# Designing a minibinder for a Paenibacillus DUF2513 protein

The target is a DUF2513 domain-containing protein from Paenibacillus, possibly just one domain of it. The binder is a 63-residue minibinder with two helices joined by a loop.

Target sequence: MQLRLNHDCVRDLLLTIEETLPLDAIALTPGLHQHENLSKYEYEEIVYCVSKLREAGFIETIGQDLISPAGRVIKVRGLTYTGHLFLDNIREPSRWKKVKEKADSAGIVALNIMAGLAESYAKKALGLE

Starting binder: NREELKREMEEVERQMKEVSEQMDRLEAEGKGIFSPEYRRLVQEYVKLQQRYMELLRELRRAQ

Backbone model:
Amino acid sequence: MQLRLNHDCVRDLLLTIEETLPLDAIALTPGLHQHENLSKYEYEEIVYCVSKLREAGFIETIGQDLISPAGRVIKVRGLTYTGHLFLDNIREPSRWKKVKEKADSAGIVALNIMAGLAESYAKKALGLE
Amino acid sequence: NREELKREMEEVERQMKEVSEQMDRLEAEGKGIFSPEYRRLVQEYVKLQQRYMELLRELRRAQ
């Protein structure tokens, strides 16, 4: 696979899902892609990032994915509790920059490990560690 | 104007739930992902999703 996880796309997806998803509705990946902050990414990249967010347990999806010649459609229910915690720790842009820089230097690509790193920086910012 | 926007958003949300329930029923019947009927519902849902995002943007500007 030539796609790599784009961490900025991950953050933008979490923000968009949080901001725009009605309480008891779903968001389809083509609809998410049309949002002004997500249209800059290729659709294939959006789907890849959504699939990794699901795999990491940061979002909940429902039903079966649609697989068609036009691409995969994933039905997103919303952020999980763990997804909200991760987003809260990376919401501030300067903290997000530090988390990315540390992950890059350490070769960290797994979202669960990045979530732990983000939590550590958030605690340091509050003087807890 | 905010009240009218909120009412429109509630209506779009109801339509989204109705379409998603129809998608769920087709999936339960085994007529899911490749049926023309299911694909039409997906297209309709994406349009409603887009409308909801537009209304939300307008609501934020109407403060």

The target's site is largely made of loops, including Pro22 to Leu28, Leu66, Ile67 and Lys75, with helical residues such as Glu19, Thr20, Pro30 and Gly31 alongside. It offers nonpolar surface, charged side chains and exposed backbone.

However plausible they look, all structures and binding effects here are computed, and none is measured. Each mutant is made from, and compared with, the parent sequence, meaning the best design so far. Changes are always in the binder.

## Mutant 1

If Ser20 to Leu, Phe34 to Leu and Tyr45 to Val were made, would binding suffer? Yes, it is predicted to suffer.

In the parent sequence, Tyr45 on helix 2 lies against the target's Ile26 and Leu28 and hydrogen-bonds to the Ile26 backbone. Valine has no polar group for that bond, a plausible cost. Ser20 and Phe34 only graze the target. The mutant has no reliable bound structure, so its contacts are unknown, and it is dropped.

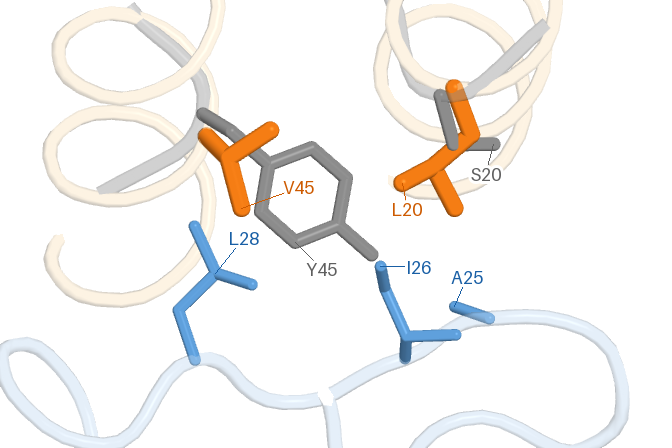
Tyr45 to Val and Ser20 to Leu, overlaid on the parent pose near target Ala25, Ile26 and Leu28, with old side chains gray, new ones orange and target residues blue. These views use one predicted model apiece and draw its polar contacts as dashes; some don't hold up in repeat predictions, and the text doesn't count them.

## Mutant 2

Consider Lys17 to Glu, Val46 to Ile and Tyr52 to Trp. Do they raise, lower or preserve binding? They lower it, by prediction.

Lys17 on helix 1 forms a salt bridge with the target's Asp24, which glutamate would probably repel. On helix 2, Val46 meets target Leu28 and Pro30, and Tyr52 meets Pro22. Both grow, but with the mutant's placement uncertain, their effects are unknown. The parent sequence stays.

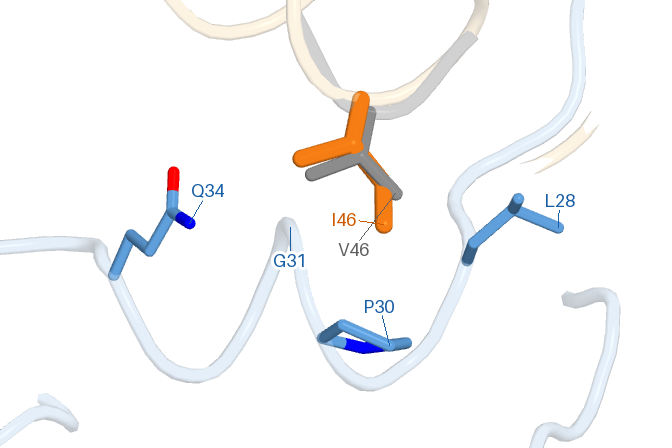
Val46 to Ile, overlaid on the parent pose near target Leu28, Pro30, Gly31 and Gln34.

## Mutant 3

Is binding diminished in the mutant with Val46 to Ile and Gln49 to Arg? Yes, predicted binding is greatly diminished.

Gln49 on helix 2 nestles against the target's Ala27 and Gly31 and hydrogen-bonds to the Leu28 backbone. A long, charged arginine may not fit so close to the main chain, though its effect cannot be separated from that of Ile46. No dependable pose emerges, and neither change is kept.

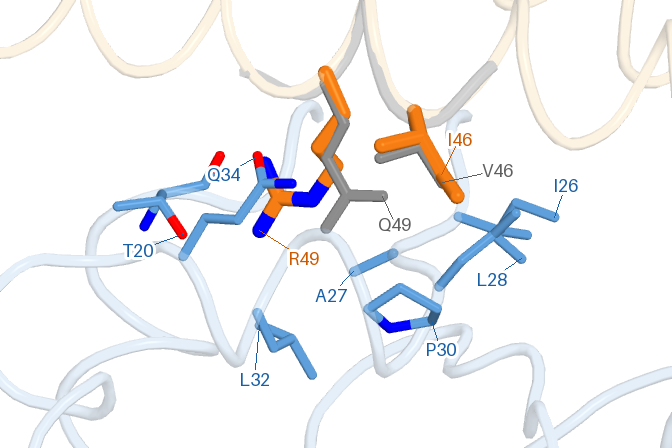
Gln49 to Arg and Val46 to Ile, overlaid on the parent pose near target Ala27, Leu28 and Pro30.

## Mutant 4

Which word suits Ile33 to Met, Gln49 to Leu and Tyr52 to Trp: beneficial, detrimental or neutral? Detrimental, in the prediction.

Leucine is about glutamine's size but cannot hydrogen-bond to the target's Leu28 backbone. Tryptophan might also crowd target Pro22, and methionine alters the binder loop's contact with Leu66. These remain guesses, since the complex is poorly defined. The mutant is set aside.

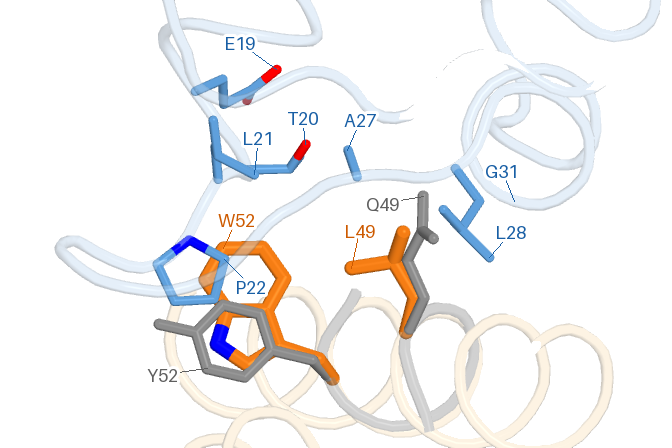
Gln49 to Leu and Tyr52 to Trp, overlaid on the parent pose near target Pro22, Ala27, Leu28 and Gly31.

## Mutant 5

If Leu56 to Val and Arg60 to Lys went into the binder, would the complex be more or less stable? More stable, as modelled.

Both sit near the end of helix 2. Valine keeps leucine's contact with the target's Thr20, while lysine retains the salt bridge to Glu19 and also rests against that residue. The binder's Tyr52 now reaches Thr20 too. Smaller side chains may let the helix settle closer. This becomes the parent sequence.

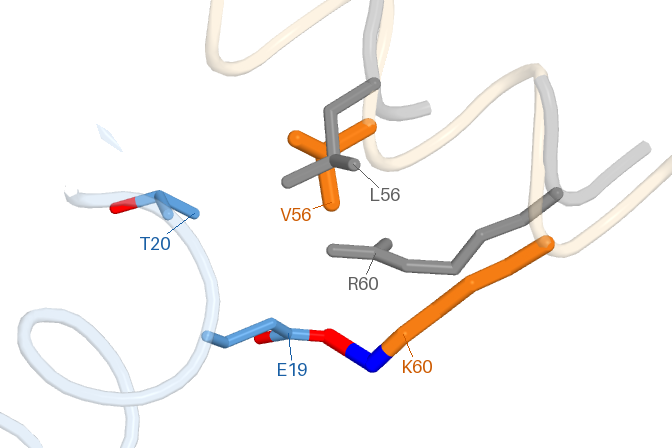
Arg60 to Lys and Leu56 to Val beside target Glu19 and Thr20.

## Mutant 6

Do Tyr38 to Phe and Gln50 to His strengthen binding? No, predicted binding gets much weaker.

Tyr38, early in helix 2, leans on the target's Leu66, and Gln50 just brushes Gln34. Phenylalanine keeps the ring, so those contacts hardly explain such a loss. The missing hydroxyl could matter, with target Lys75 nearby, but there is no trustworthy pose to check. Both changes are discarded.

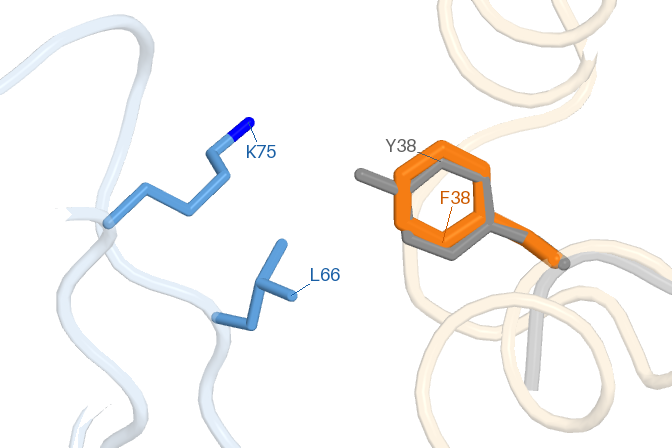
Tyr38 to Phe, overlaid on the parent pose near target Leu66 and Lys75.

## Mutant 7

Would binding suffer if Met53 to Phe and Lys60 to Leu were made? Yes, it is expected to.

Met53 on helix 2 fits against the target's Thr20 and His35, where a rigid ring may adapt less well. Leucine at 60 gives up the charge that pairs with target Glu19. Either could explain the loss, and the mutant cannot be placed with confidence. The parent sequence stands.

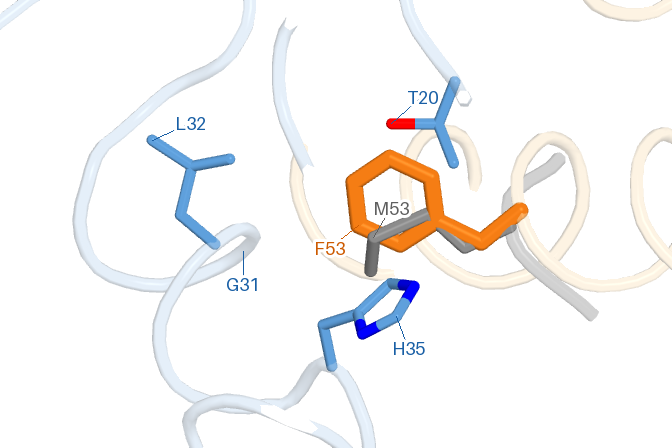
Met53 to Phe among target Thr20, Gly31, Leu32 and His35.

## Mutant 8

Take Tyr38 to Leu, Met53 to Arg and Lys60 to Ile. Is binding raised, lowered or preserved? Sharply lowered, in the prediction.

The binder loses its ring beside the target's Leu66, puts a bulky charge by Thr20 and His35, and again forfeits the Glu19 salt bridge. Disturbing both ends of helix 2 may be too much. No clear binding arrangement is found, and nothing carries forward.

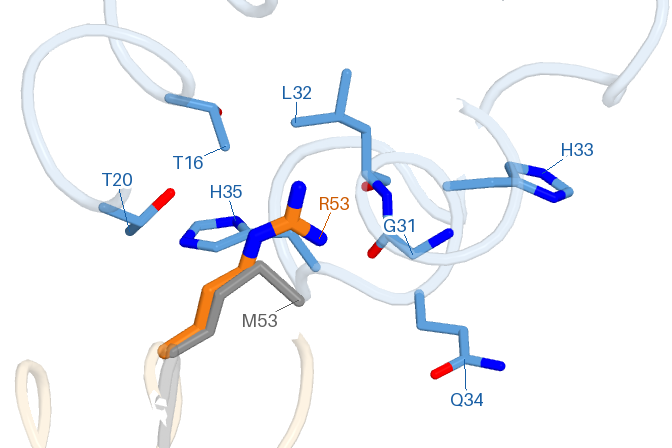
Met53 to Arg, overlaid on the parent pose near target Thr20, Gly31 and His35.

## Mutant 9

Is binding diminished with Gln49 to Val and Tyr52 to Met? Yes, computed binding is heavily diminished.

Valine cannot make Gln49's hydrogen bond to the target's Leu28 backbone, and methionine lacks the flat face that Tyr52 presents to Thr20 and Pro22. Aromatic rings often stack well on proline, so both losses may count. The pose is unreliable, and the mutant is dropped.

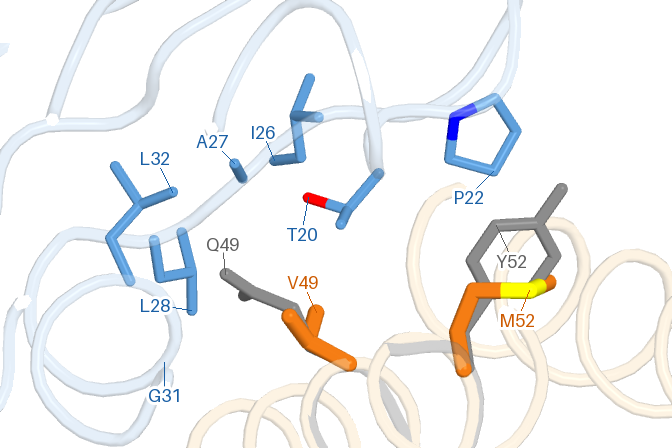
Gln49 to Val and Tyr52 to Met, overlaid on the parent pose near target Thr20, Pro22, Ala27 and Leu28.

## Mutant 10

Are Tyr45 to Gly and Lys60 to Tyr beneficial, detrimental or neutral? Strongly detrimental, as modelled.

Glycine leaves no side chain to meet the target's Ile26 and Leu28, and it tends to loosen helices. Tyrosine at 60 cannot form a salt bridge with target Glu19. Both are plausible causes, although no credible complex is available to inspect. The parent sequence remains.

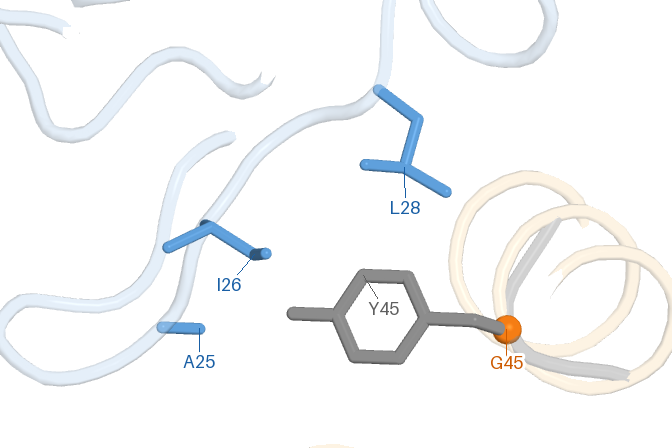
Tyr45 to Gly, overlaid on the parent pose near target Ala25, Ile26 and Leu28.

## Mutant 11

With Glu27 to Tyr, Tyr38 to Phe and Arg57 to Trp, would the complex be more or less stable? Far less stable, by prediction.

Glu27 on helix 1 loses the charge behind its salt bridge with the target's Lys75, and Tyr38 again loses its hydroxyl. Arg57, which only skims target Glu36, becomes a large ring. The lost charge pairing is one possible reason, but the pose is too uncertain to say. None is kept.

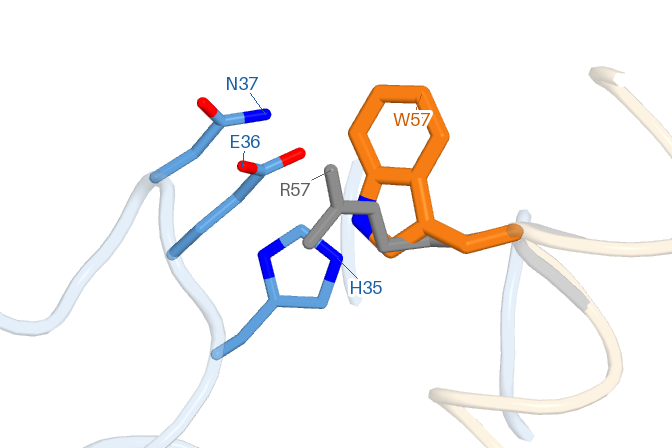
Arg57 to Trp, overlaid on the parent pose near target His35, Glu36 and Asn37.

## Mutant 12

Do Gln50 to Arg, Arg57 to Phe and Lys60 to Ser strengthen binding? No, it is predicted to weaken greatly.

Gln50 and Arg57 have only marginal contact with the target, but the changes at 57 and 60 strip positive charge from opposite its Glu36 and Glu19. That may weaken the attraction at this end of helix 2. The mutant finds no convincing pose and is set aside.

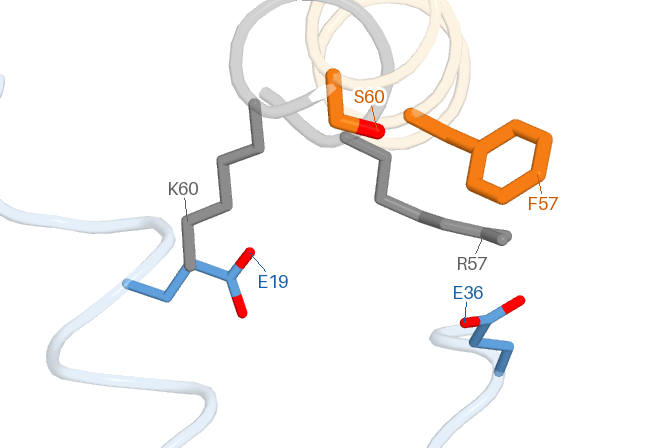
Lys60 to Ser and Arg57 to Phe near target Glu19 and Glu36.

## Mutant 13

If Glu21 to Arg and Ile33 to Glu were made, would binding suffer? No, it is predicted to improve.

Ile33, in the binder's loop, lies against the target's Leu66. Glutamate keeps that contact, extends to Ile67 and hydrogen-bonds to its backbone, so a polar tip seems to suit this hydrophobic loop. Position 21 makes no lasting target contact either way, though it could act indirectly. The binder's Lys60 no longer rests against target Glu19 but keeps the salt bridge. Both changes enter the parent sequence.

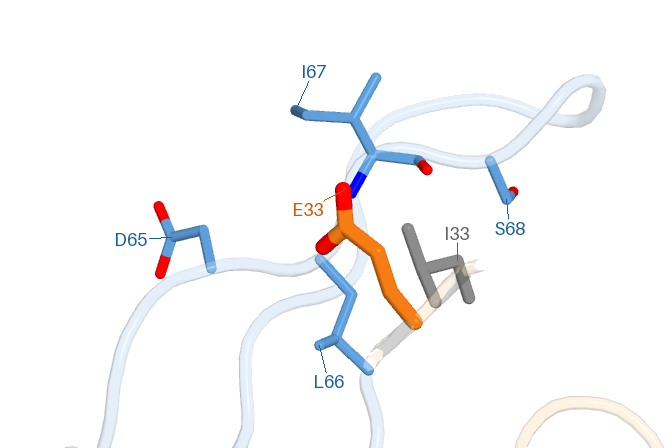
Ile33 to Glu beside target Leu66 and Ile67.

## Mutant 14

Consider Glu13 to Phe, Phe34 to Gln and Tyr52 to Ile. Do they raise, lower or preserve binding? They lower predicted binding substantially.

Glu13 and Tyr52 meet the target's Pro22 from different helices, and reshaping both may spoil that fit. Phe34 scarcely reaches target Ile67, though it might support the binder's loop. With no reliable pose, the causes stay unresolved, and the mutant is dropped.

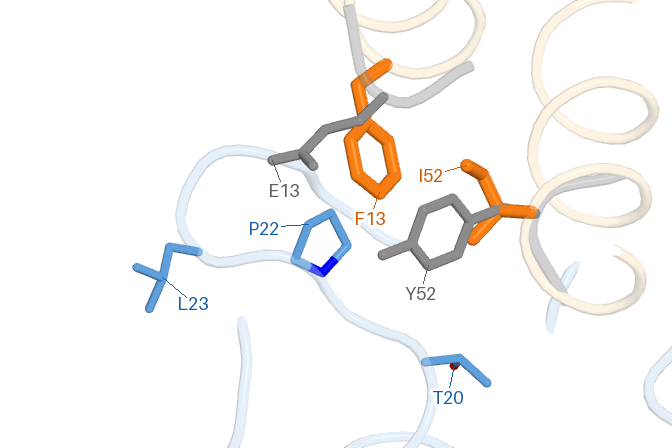
Glu13 to Phe and Tyr52 to Ile near target Thr20, Pro22 and Leu23.

## Mutant 15

Is binding diminished with Gly32 to Asn, Tyr45 to Asn and Val46 to Ile? No, predicted binding is enhanced.

Asn45 keeps the hydrogen bond to the target's Ile26 backbone and the contact with Leu28, while giving up tyrosine's packing against Ile26. On helix 1, Met16 and Ser20 now reach target Ala25, and Ser20 bonds to the Ile26 backbone. Perhaps the smaller residue lets that helix approach.

Ile46 meets target Leu28 and Pro30 as valine did, so its presence in two failed mutants did not rule it out. Asn32, in the loop, makes no steady target contact. All three join the parent sequence.

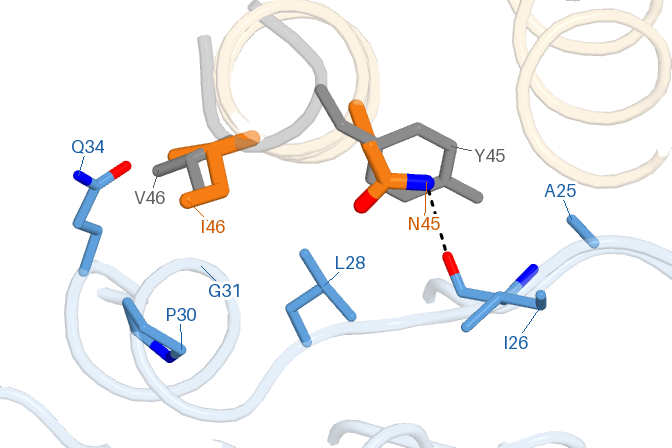
Val46 to Ile and Tyr45 to Asn beside target Ala25, Ile26, Leu28 and Pro30.

## Mutant 16

Would you call Lys17 to Arg and Met53 to Gln beneficial, detrimental or neutral? Beneficial, according to the prediction.

Arg17 lies against the target's Asp24, as lysine does in the parent sequence. Gln53 keeps methionine's contacts with target Thr20 and His35, loses one with Gln34, and adds a hydrogen bond to the Gly31 backbone. An amide on a similarly sized chain plausibly helps, though it is not tested alone. Both changes are carried forward.

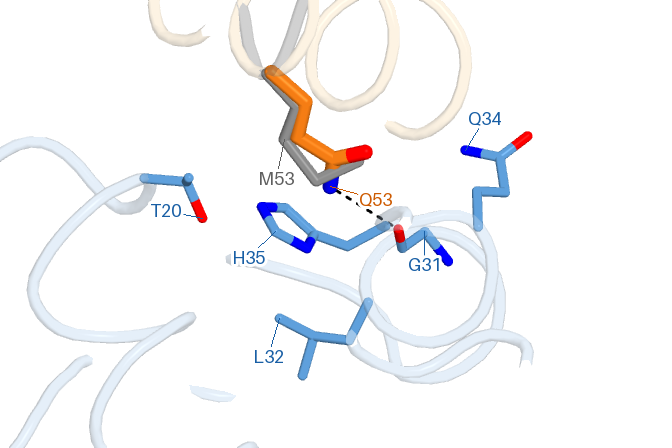
Met53 to Gln among target Thr20, Gly31, Gln34 and His35.

## Mutant 17

If Arg17 to Val, Asn45 to Asp and Arg57 to Ile went in, would the complex be more or less stable? Much less stable, as computed.

Aspartate has asparagine's shape but normally cannot donate a hydrogen bond, which may matter at the target's Ile26 backbone. Positive charges also vanish near target Asp24 and Glu36, so a more negative binder faces acidic residues. No firm pose confirms either explanation, and the parent sequence stays.

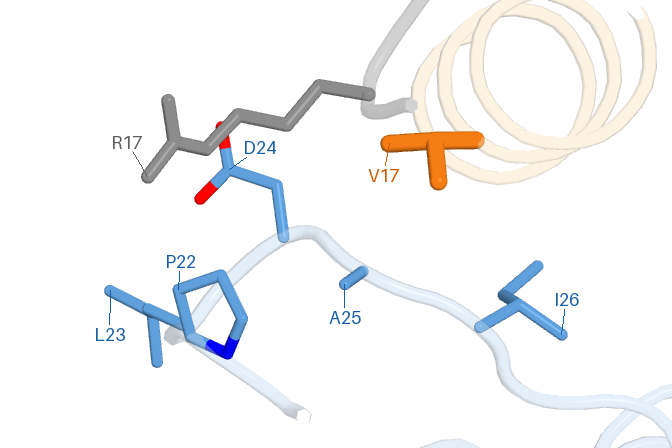
Arg17 to Val beside target Pro22, Asp24 and Ala25.

## Mutant 18

Do Glu18 to Ser, Asp24 to Ser and Arg39 to Ala strengthen binding? Yes, they are predicted to.

The contacts do not explain why. Positions 18 and 39 have no steady contact with the target, and the binder's residue 24 only grazes target Ile62, before and after. The binder's Ser20 even loses its bond to the Ile26 backbone. A slightly less negative binder may suit this site, but that is speculation. All three are kept.

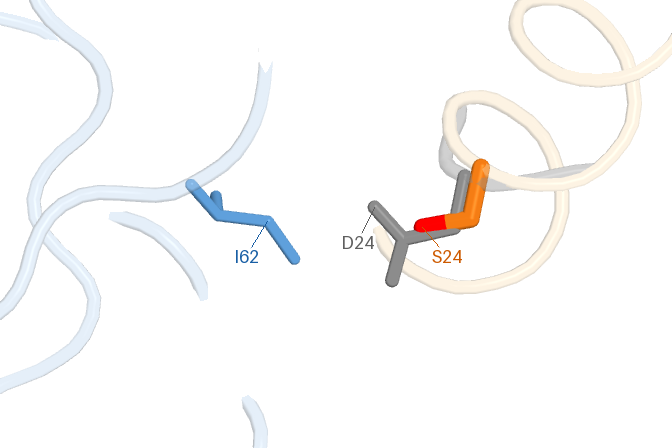
The binder's Asp24 to Ser near target Ile62.

## What this target wants

The best design combines mutants 5, 13, 15, 16 and 18. It is predicted to bind far better than the starting binder, with a confidently modelled interface.

Final binder: NREELKREMEEVERQMRSVSRQMSRLEAEGKNEFSPEYARLVQENIKLQQRYQELVRELKRAQ

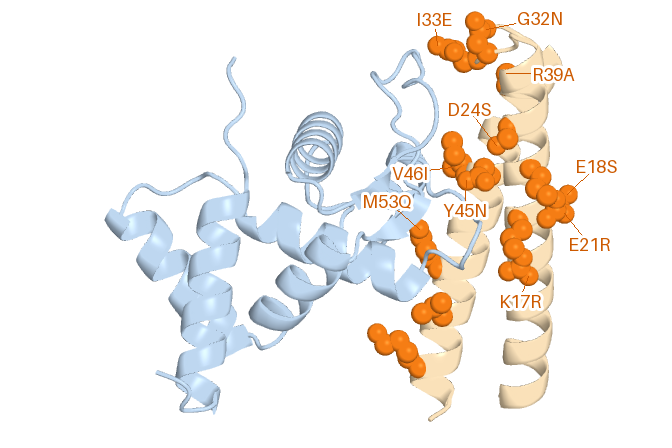
The whole final complex, with the target pale blue, the binder pale orange and side chains that differ from the start as orange spheres.

The predictions favor polar side chains that reach the target's backbone: the binder's Asn45 to Ile26, Gln49 to Leu28, Gln53 to Gly31 and Glu33 to Ile67. Around these they favor close packing, with the binder's Ile46 against Leu28 and Pro30, its Glu13, Met16 and aromatic Tyr52 around Pro22, and a compact Val56 by Glu19. The binder's Tyr38 covers target Leu66 and, in the final model, hydrogen-bonds to Lys75.

At the edges, the predictions favor complementary charge: the binder's Lys60 facing Glu19, its Arg17 near Asp24 and its Glu27 facing Lys75.

They disfavor mutants that remove those charges, replace Gln49 or the tyrosines at 38 and 52, put valine, glycine or aspartate at 45, place phenylalanine or arginine at 53, or make 57 hydrophobic. Every mutant carries several changes, so these are patterns across combinations, and no single substitution is shown to be responsible.